Fitting a helical minibinder to a DUF3343 protein

How do you cover a greasy patch of protein while satisfying the polar groups in and around it? That is the problem posed by this site on a DUF3343 domain-containing protein from an unclassified Clostridium. Isoleucine, valine and proline sit on strands, flanked by loops and helices with backbone groups and charges that are costly to take out of water without a partner.

The target sequence, possibly one domain of the protein: MEQVRHYVLFPSHTEGMKLEGLLKKGKIKYTIVPTPRELSASCGISIMYDIQDEEKIKCIINNNSVNTLGLHSVNKKITNPYLG

The starting binder, 85 residues long: GPLPRTYEEAQFEAFRGVERVVRRAVREGASEREVRRRLRRLRRRAVRRFRRVLGDDEEDVREFRSQLRSFADFWFGRYLRERRQ

Structure prediction before any mutation:
């Protein structure tokens, strides 16, 4: 089975920690996962989120000047809960 | 125990290990030096295990090592933050 997964990518783990803290404070559901191999990012971690929260997450990123490599969607085969 | 059969299984195993090391270290009040040592040992062991079982492609080994390092660095940052509480 394949599903579309949504990720925020980061230039470094420090920016990932910053966004994680803000999402936790805002009580937005998220999962810290390895950056999908399909996205070829420099940082090995990413934040997976539900599409219904995407606009809230964009606002948080913008309002707090979080440095990201963007929001990306990938069609994934679901075989491992850690890997989304 | 069972050996990982895919890149993703190896990642799952190693990543879960990183999380466990850090959560235990926070609970125990382990020193920064000890946590760095535990994470380094875990990463080396995981890469050796990955190379032995799944290491046909050197690019895969390099990617696995790099992603594991990034994940460990993220969790180490969490240890630093939480130990100060």
């Amino acid at each position: 089975m394949e599903q579309v997964r949504h990720y925020v990518l980061f230039p470094s783990h420090t920016e990932g920690m910053k966004l994680e803290g803000l999402l936790k404070k805002g009580k937005i559901k998220y999962t810290i996962v390895p950056t999908p191999r399909e996205l070829s990012a420099s940082c090995g971690i990413s934040i997976m989120y539900d599409i219904q929260d995407e606009e809230k997450i964009k606002c948080i990123i913008n309002n707090n000047s979080v440095n990201t490599l963007g929001l990306h969607s990938v069609n994934k085969k679901i075989t491992n809960p850690y890997l989304g | 125990g069972p050996l990982p059969r895919t890149y993703e299984e190896a990642q799952f195993e190693a990543f879960r290990g990183v999380e466990r090391v850090v959560r235990r270290a926070v609970r125990e009040g382990a020193s920064e030096r000890e946590v760095r040592r535990r994470l380094r040992r875990l990463r080396r062991r995981a890469v050796r295990r990955f190379r032995r079982v799944l290491g046909d492609d050197e690019e895969d080994v390099r990617e696995f090592r790099s992603q594991l390092r990034s994940f460990a660095d993220f969790w180490f940052g969490r240890y630093l933050r939480e130990r100060r509480q």

At the start, binder helix 1 lies against target P34, R37 and Y82. Helix 3 sets F71 and F74 on target I32 and I45, and makes salt bridges to target R37 and E20.

The structures and the effect of every swap come from computer prediction rather than measurement. Each design is compared with the parent sequence, meaning the best one so far. Swaps are always in the binder, and target residues are marked as such.

What does G77E do in helix 3?

Result: The swap is computed to be neutral, and the parent stays. Glycine only grazes target M17, whereas glutamate rests against it. Meanwhile, binder F74 loses contact with target E20, so the new contact may be just a trade.

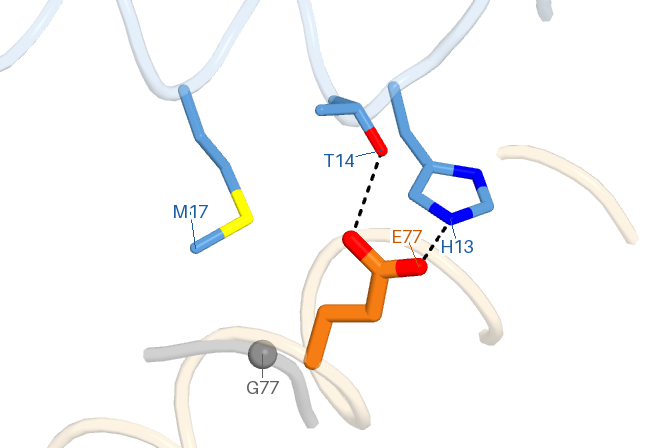
G77E near target H13, T14 and M17, with the old side chain gray, the new one orange and target residues blue. Only one of the repeated predictions is pictured each time, with dashes for its possible hydrogen bonds; the description keeps to bonds found in a majority of the models.

What about F15I in helix 1 with D73H in helix 3?

Result: The pair is computed to make little difference and is not kept. Position 15 still meets target P34, and position 73 still meets target H13. Both replacements appear able to do the old jobs.

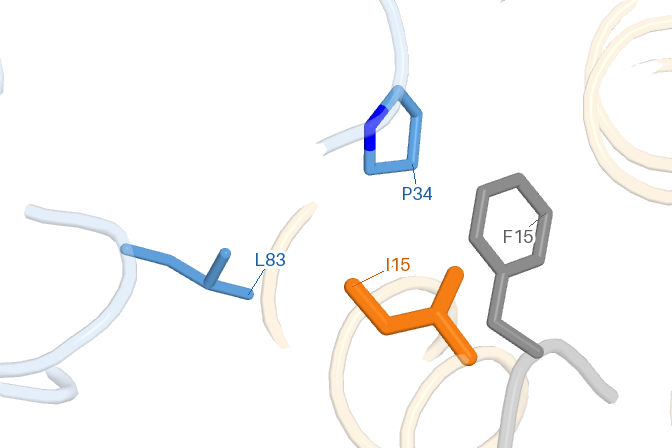
F15I beside target P34 and L83.

What happens when Y7F removes a hydroxyl from helix 1?

Result: The computed effect is neutral, so tyrosine remains. Either ring lies against target R37, which suggests that the hydroxyl adds little.

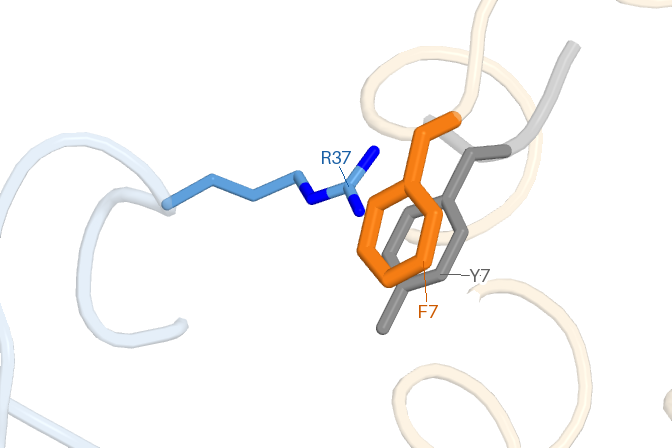
Y7F next to target R37.

How does R16K, one positive side chain for another, fare in helix 1?

Result: It is computed to be on a par with the parent, which is retained. Arginine leans on target Y82, while lysine finds no lasting partner. That contact seems dispensable in this background.

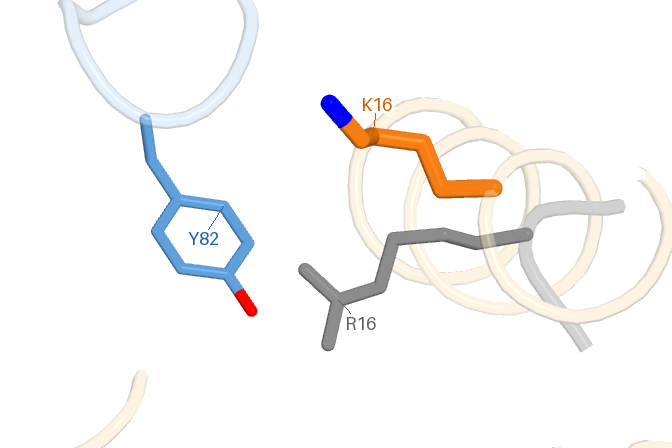
R16K and target Y82.

What does F71M do where helix 3 crosses the target's strands?

Result: The swap is computed to be strongly favorable and gives a new parent sequence. Phenylalanine touches target I32 and I45; methionine touches target P34 and I45. In helix 1, F12 gains target P34, F15 gains target I32, and Q11 forms a hydrogen bond to the backbone of target T35, although binder F74 leaves target E20. A slimmer, flexible side chain plausibly lets both helices settle while keeping the patch covered.

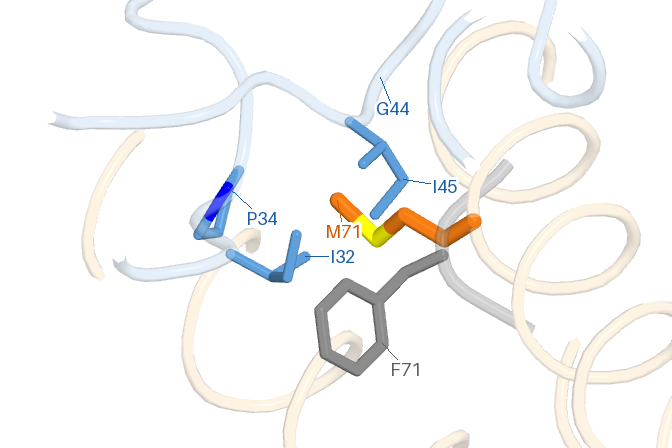
F71M among target I32, P34, G44 and I45.

What if helix 1 now takes Y7F, F12Y and F15I together?

Result: The combination is computed to be favorable, and all three join M71 in the parent. F7 stays on target R37. Y12 keeps target P34 and L83 and adds target V33 and Y82, while I15 holds target I32, V33 and P34 but gives up target I45. Binder S70 also gains target G44. The wider reach of Y12 is a tempting explanation, but the other two swaps were previously tested only before F71M, so credit stays with the group.

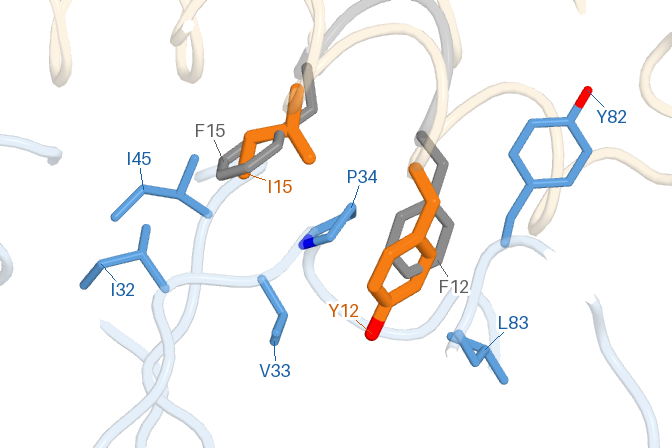
F15I and F12Y with target I32, V33, P34, I45, Y82 and L83.

How do E9D, Q67L and S70A work as a set?

Result: They are computed to be strongly unfavorable and are dropped. The shorter D9 loses target Y82, and L67 adds target P34 to its contact with target G44. S70 sits against target C43 and G44, hydrogen bonding to the latter's backbone; alanine has no hydroxyl and meets target H13 instead. The binder shifts and Q11 loses its bond to target T35. New greasy contacts apparently cannot repay these losses.

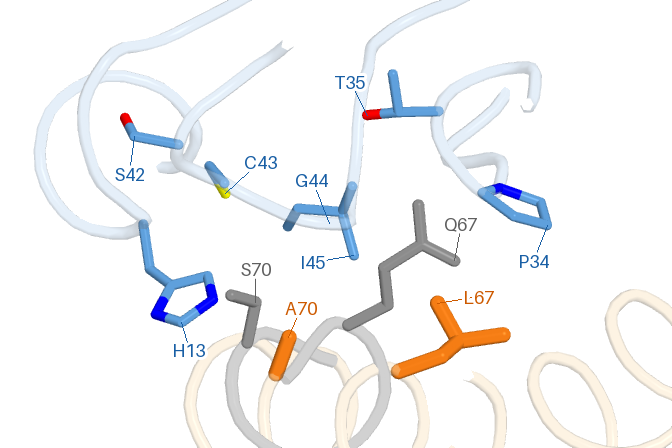
S70A and Q67L near target H13, P34, C43 and G44.

And E9Q paired with Q67Y?

Result: This design is also computed to be highly unfavorable. Q9 loses target Y82, while Y67 spreads from target G44 onto target P34 and I45. Binder M71 loses target P34, I15 loses target I32, and the Q11 hydrogen bond goes. The large ring may crowd its neighbors, though position 9 could contribute too.

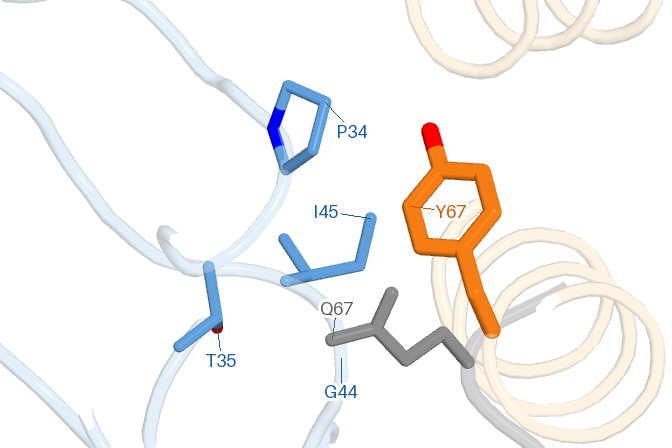
Q67Y beside target P34, T35, G44 and I45.

What follows from E8P, R16D and R81Q?

Result: The trio is computed to be unfavorable. Proline removes the salt bridge from E8 to target K76, and D16 loses the arginine's packing and hydrogen bond with target Y82. In helix 3, position 81 only skims target M17 either way. The binder moves, taking F7 off target R37 and Q11 off target P34 and T35. Proline may also disturb helix 1, since it lacks a backbone NH.

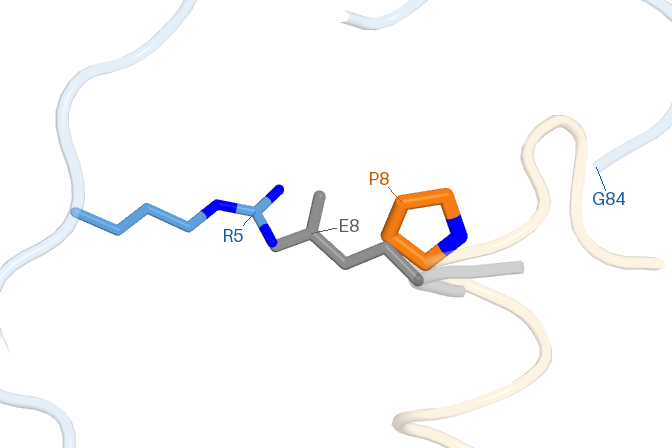
E8P near target R5 and G84, with the old binder laid onto the new pose.

What do two tyrosines, E8Y and I15Y, do in helix 1?

Result: They are computed to be very unfavorable. In the parent, E8 pairs with target K76 and I15 fits against target I32, V33 and P34. The new binder cannot be placed reliably, so a lost charge pair and crowding on the strand are only guesses.

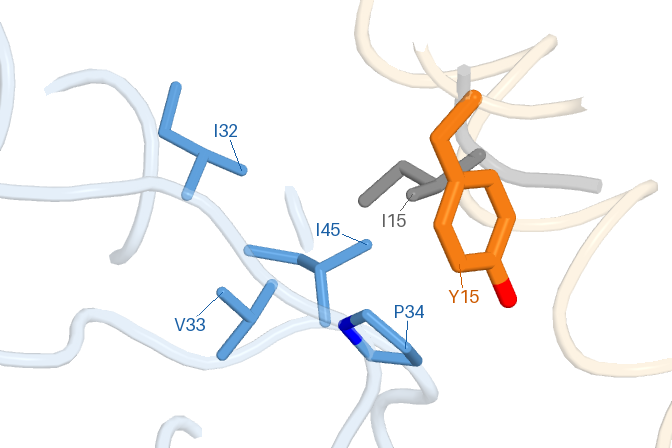
I15Y with target I32, V33, P34 and I45.

How does the interface respond to F7H with R16E?

Result: The computed effect is strongly unfavorable. Histidine still lies on target R37, but E16 hardly reaches target Y82, whose backbone the arginine hydrogen bonds to. Binder Q11 also loses its bond to target T35. The charge reversal, the more polar ring or both could be responsible.

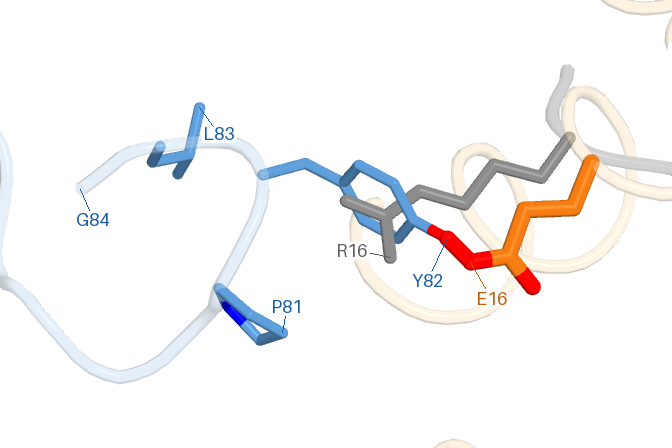
R16E near target P81, Y82, L83 and G84.

What do E9D and Q67L do with S70 left in place?

Result: The pair is computed to be strongly unfavorable even without S70A. D9 leaves target Y82 and merely brushes target N80, while L67 touches target G44 as glutamine does. These modest contact changes do not fully explain so large an effect.

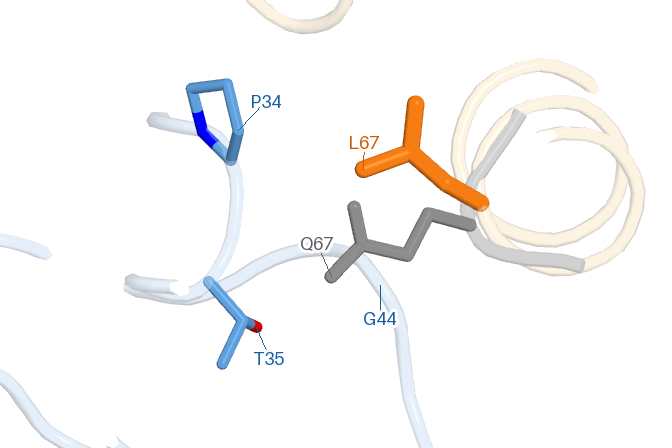
Q67L alongside target P34, T35 and G44.

What about F7K alone?

Result: The swap is computed to be highly unfavorable. The ring's contact with target R37 disappears, and lysine finds no stable replacement. The binder shifts, separating E8 from target K76, Q11 from target T35 and Y12 from target V33. Lysine offers arginine no flat face to lie on, and their like charges may repel.

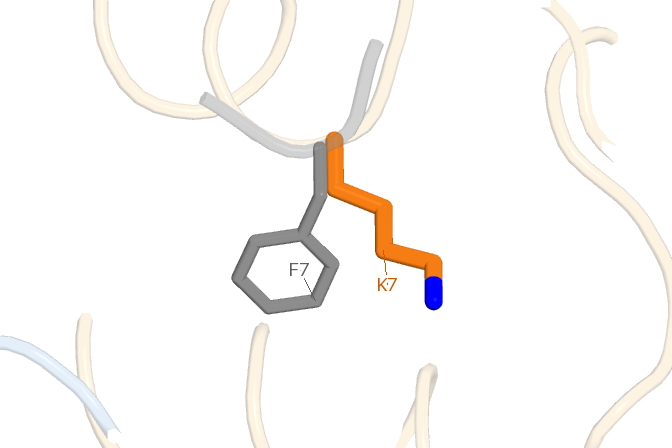
F7K with the old binder laid onto the new pose and no target residue close enough to draw.

What comes of combining E13Q, Q67N and S70M?

Result: This set is computed to be very unfavorable. Q13 in helix 1 loses target Y82, and N67 moves from target G44 to target P34. M70 reaches target P34, G44 and I45 but lacks the serine's hydrogen bond. In the shifted complex, Q11 loses its bond too, Y12 leaves target P34, and I15 leaves target I32. Extra bulk at position 70 may displace helix 1.

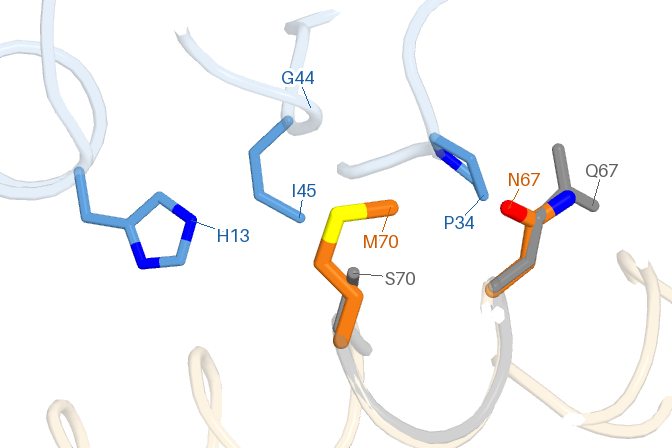
S70M and Q67N near target H13, P34, G44 and I45, with the old binder laid onto the new pose.

How does helix 3 take F74H, W75R and G77W?

Result: The design is computed to be strongly unfavorable. F74 spans target H13, G16, M17, E20, I32 and I45. Histidine hydrogen bonds to target E20 but gives up target H13, G16 and I45. R75 bonds to the backbone of target I32 and W77 rests on target M17, yet the binder shifts and E8 and Q11 lose their polar links. The new bonds seem a poor exchange for broad nonpolar coverage.

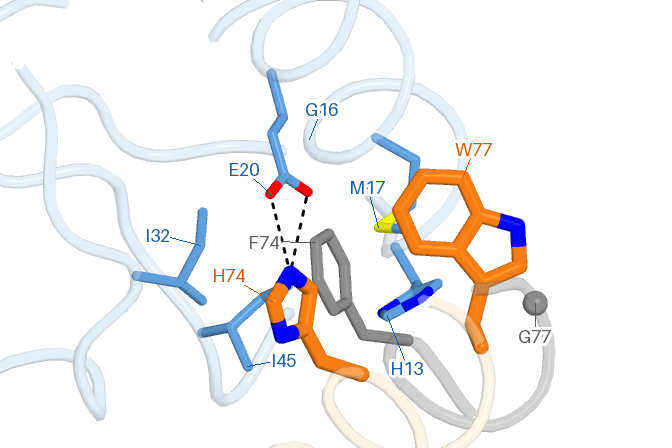
F74H and G77W with target H13, G16, M17, E20, I32 and I45.

What if Y12M and R16Y move the tyrosine one turn along helix 1?

Result: The move is computed to be highly unfavorable. M12 retains target P34 but loses target V33, Y82 and L83. Y16 makes no consistent contact where arginine holds target Y82, and the Q11 hydrogen bond is lost. Together, the swaps probably loosen the modelled hold on the target's C-terminal end.

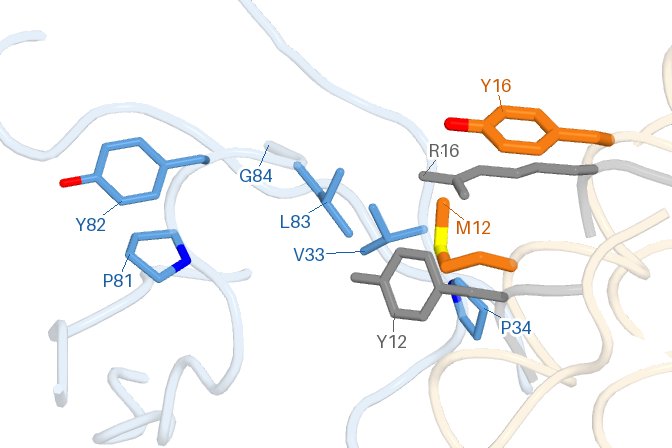
Y12M and R16Y near target V33, P34, Y82 and L83.

What is the effect of L3Y, E8Q and E63D?

Result: It is computed to be very unfavorable. In the parent, loop residue L3 just grazes target Y82, while E8 and E63 form salt bridges to target K76 and R37, respectively. Neutralizing one acid and shortening the other could weaken both links, but the new complex is too uncertain to tell.

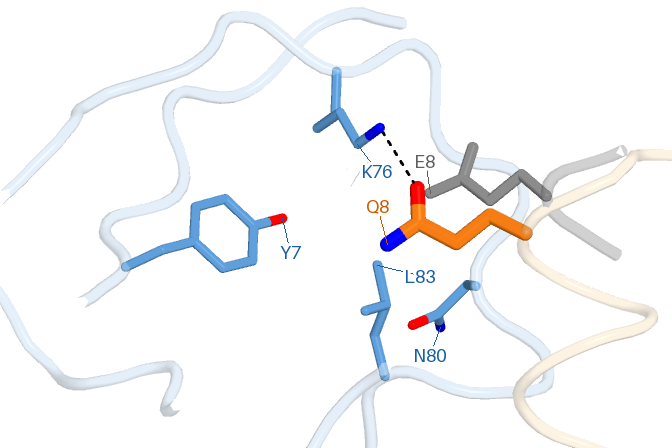
E8Q with the target's Y7, K76, N80 and L83.

What about V22A in helix 1 and A46L in helix 2?

Result: The pair is computed to be favorable and enters the parent sequence. Neither position has a steady contact with the target, before or after, though binder W75 now settles against target I32. Shrinking one side chain and enlarging another may adjust how the binder's helices fit together, but the contacts do not establish a cause.

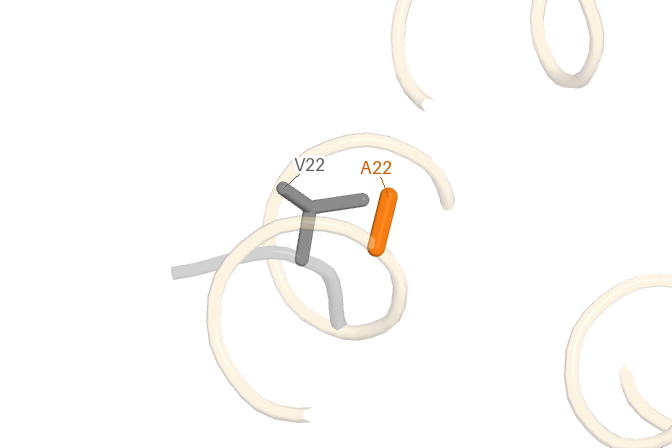
V22A, with no target residue close enough to draw.

What does F7A do in this parent?

Result: The swap is computed to be strongly unfavorable and is discarded. Position 7 leaves target R37 for target Y82 as the binder shifts, and E8, Q11 and Y12 suffer the same losses as with F7K. Since alanine is uncharged, the missing ring is the likelier common cause.

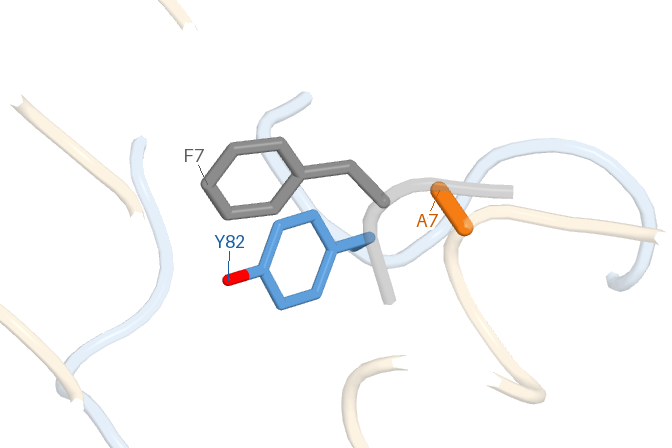
F7A near target Y82, with the old binder laid onto the new pose.

The best design overall carries Y7F, F12Y, F15I, V22A, A46L and F71M. It is computed to be far more favorable than the start, with a confidently predicted interface.

Its sequence: GPLPRTFEEAQYEAIRGVERVARRAVREGASEREVRRRLRRLRRRLVRRFRRVLGDDEEDVREFRSQLRSMADFWFGRYLRERRQ

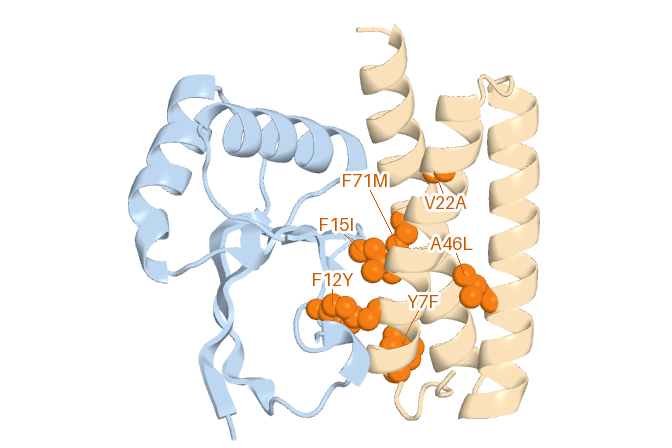
The final complex, with the target pale blue, the binder pale orange and side chains that differ from the start as orange spheres.

The predictions favor a closely fitted nonpolar center over target I32, V33, P34 and I45. Flexible methionine at binder position 71 is the clearest single gain. Around it sit aromatic Y12, compact I15 and W75, with the F74 ring extending to the target helix at H13, G16 and M17. At position 7, they favor phenylalanine or tyrosine against target R37.

They also favor keeping the polar links around that center. Binder Q11 and S70 hydrogen bond to the backbone of target T35 and G44, respectively, and the Q11 bond vanishes in many unfavorable designs. Acidic E8 pairs with target K76, D60 and E63 with target R37, and basic R78 and R81 with target E20. E9 and Q67 are best left in place, although they were only ever changed in combination.

The changes to avoid, by these predictions, are removing the ring at position 7 and, on the weaker evidence of grouped swaps, adding bulk at 15, 67 or 70, putting an acid at 16, removing the acid at 8, or replacing Y12 or F74. An extra contact is not expected to help if it pushes the rest of the interface out of position.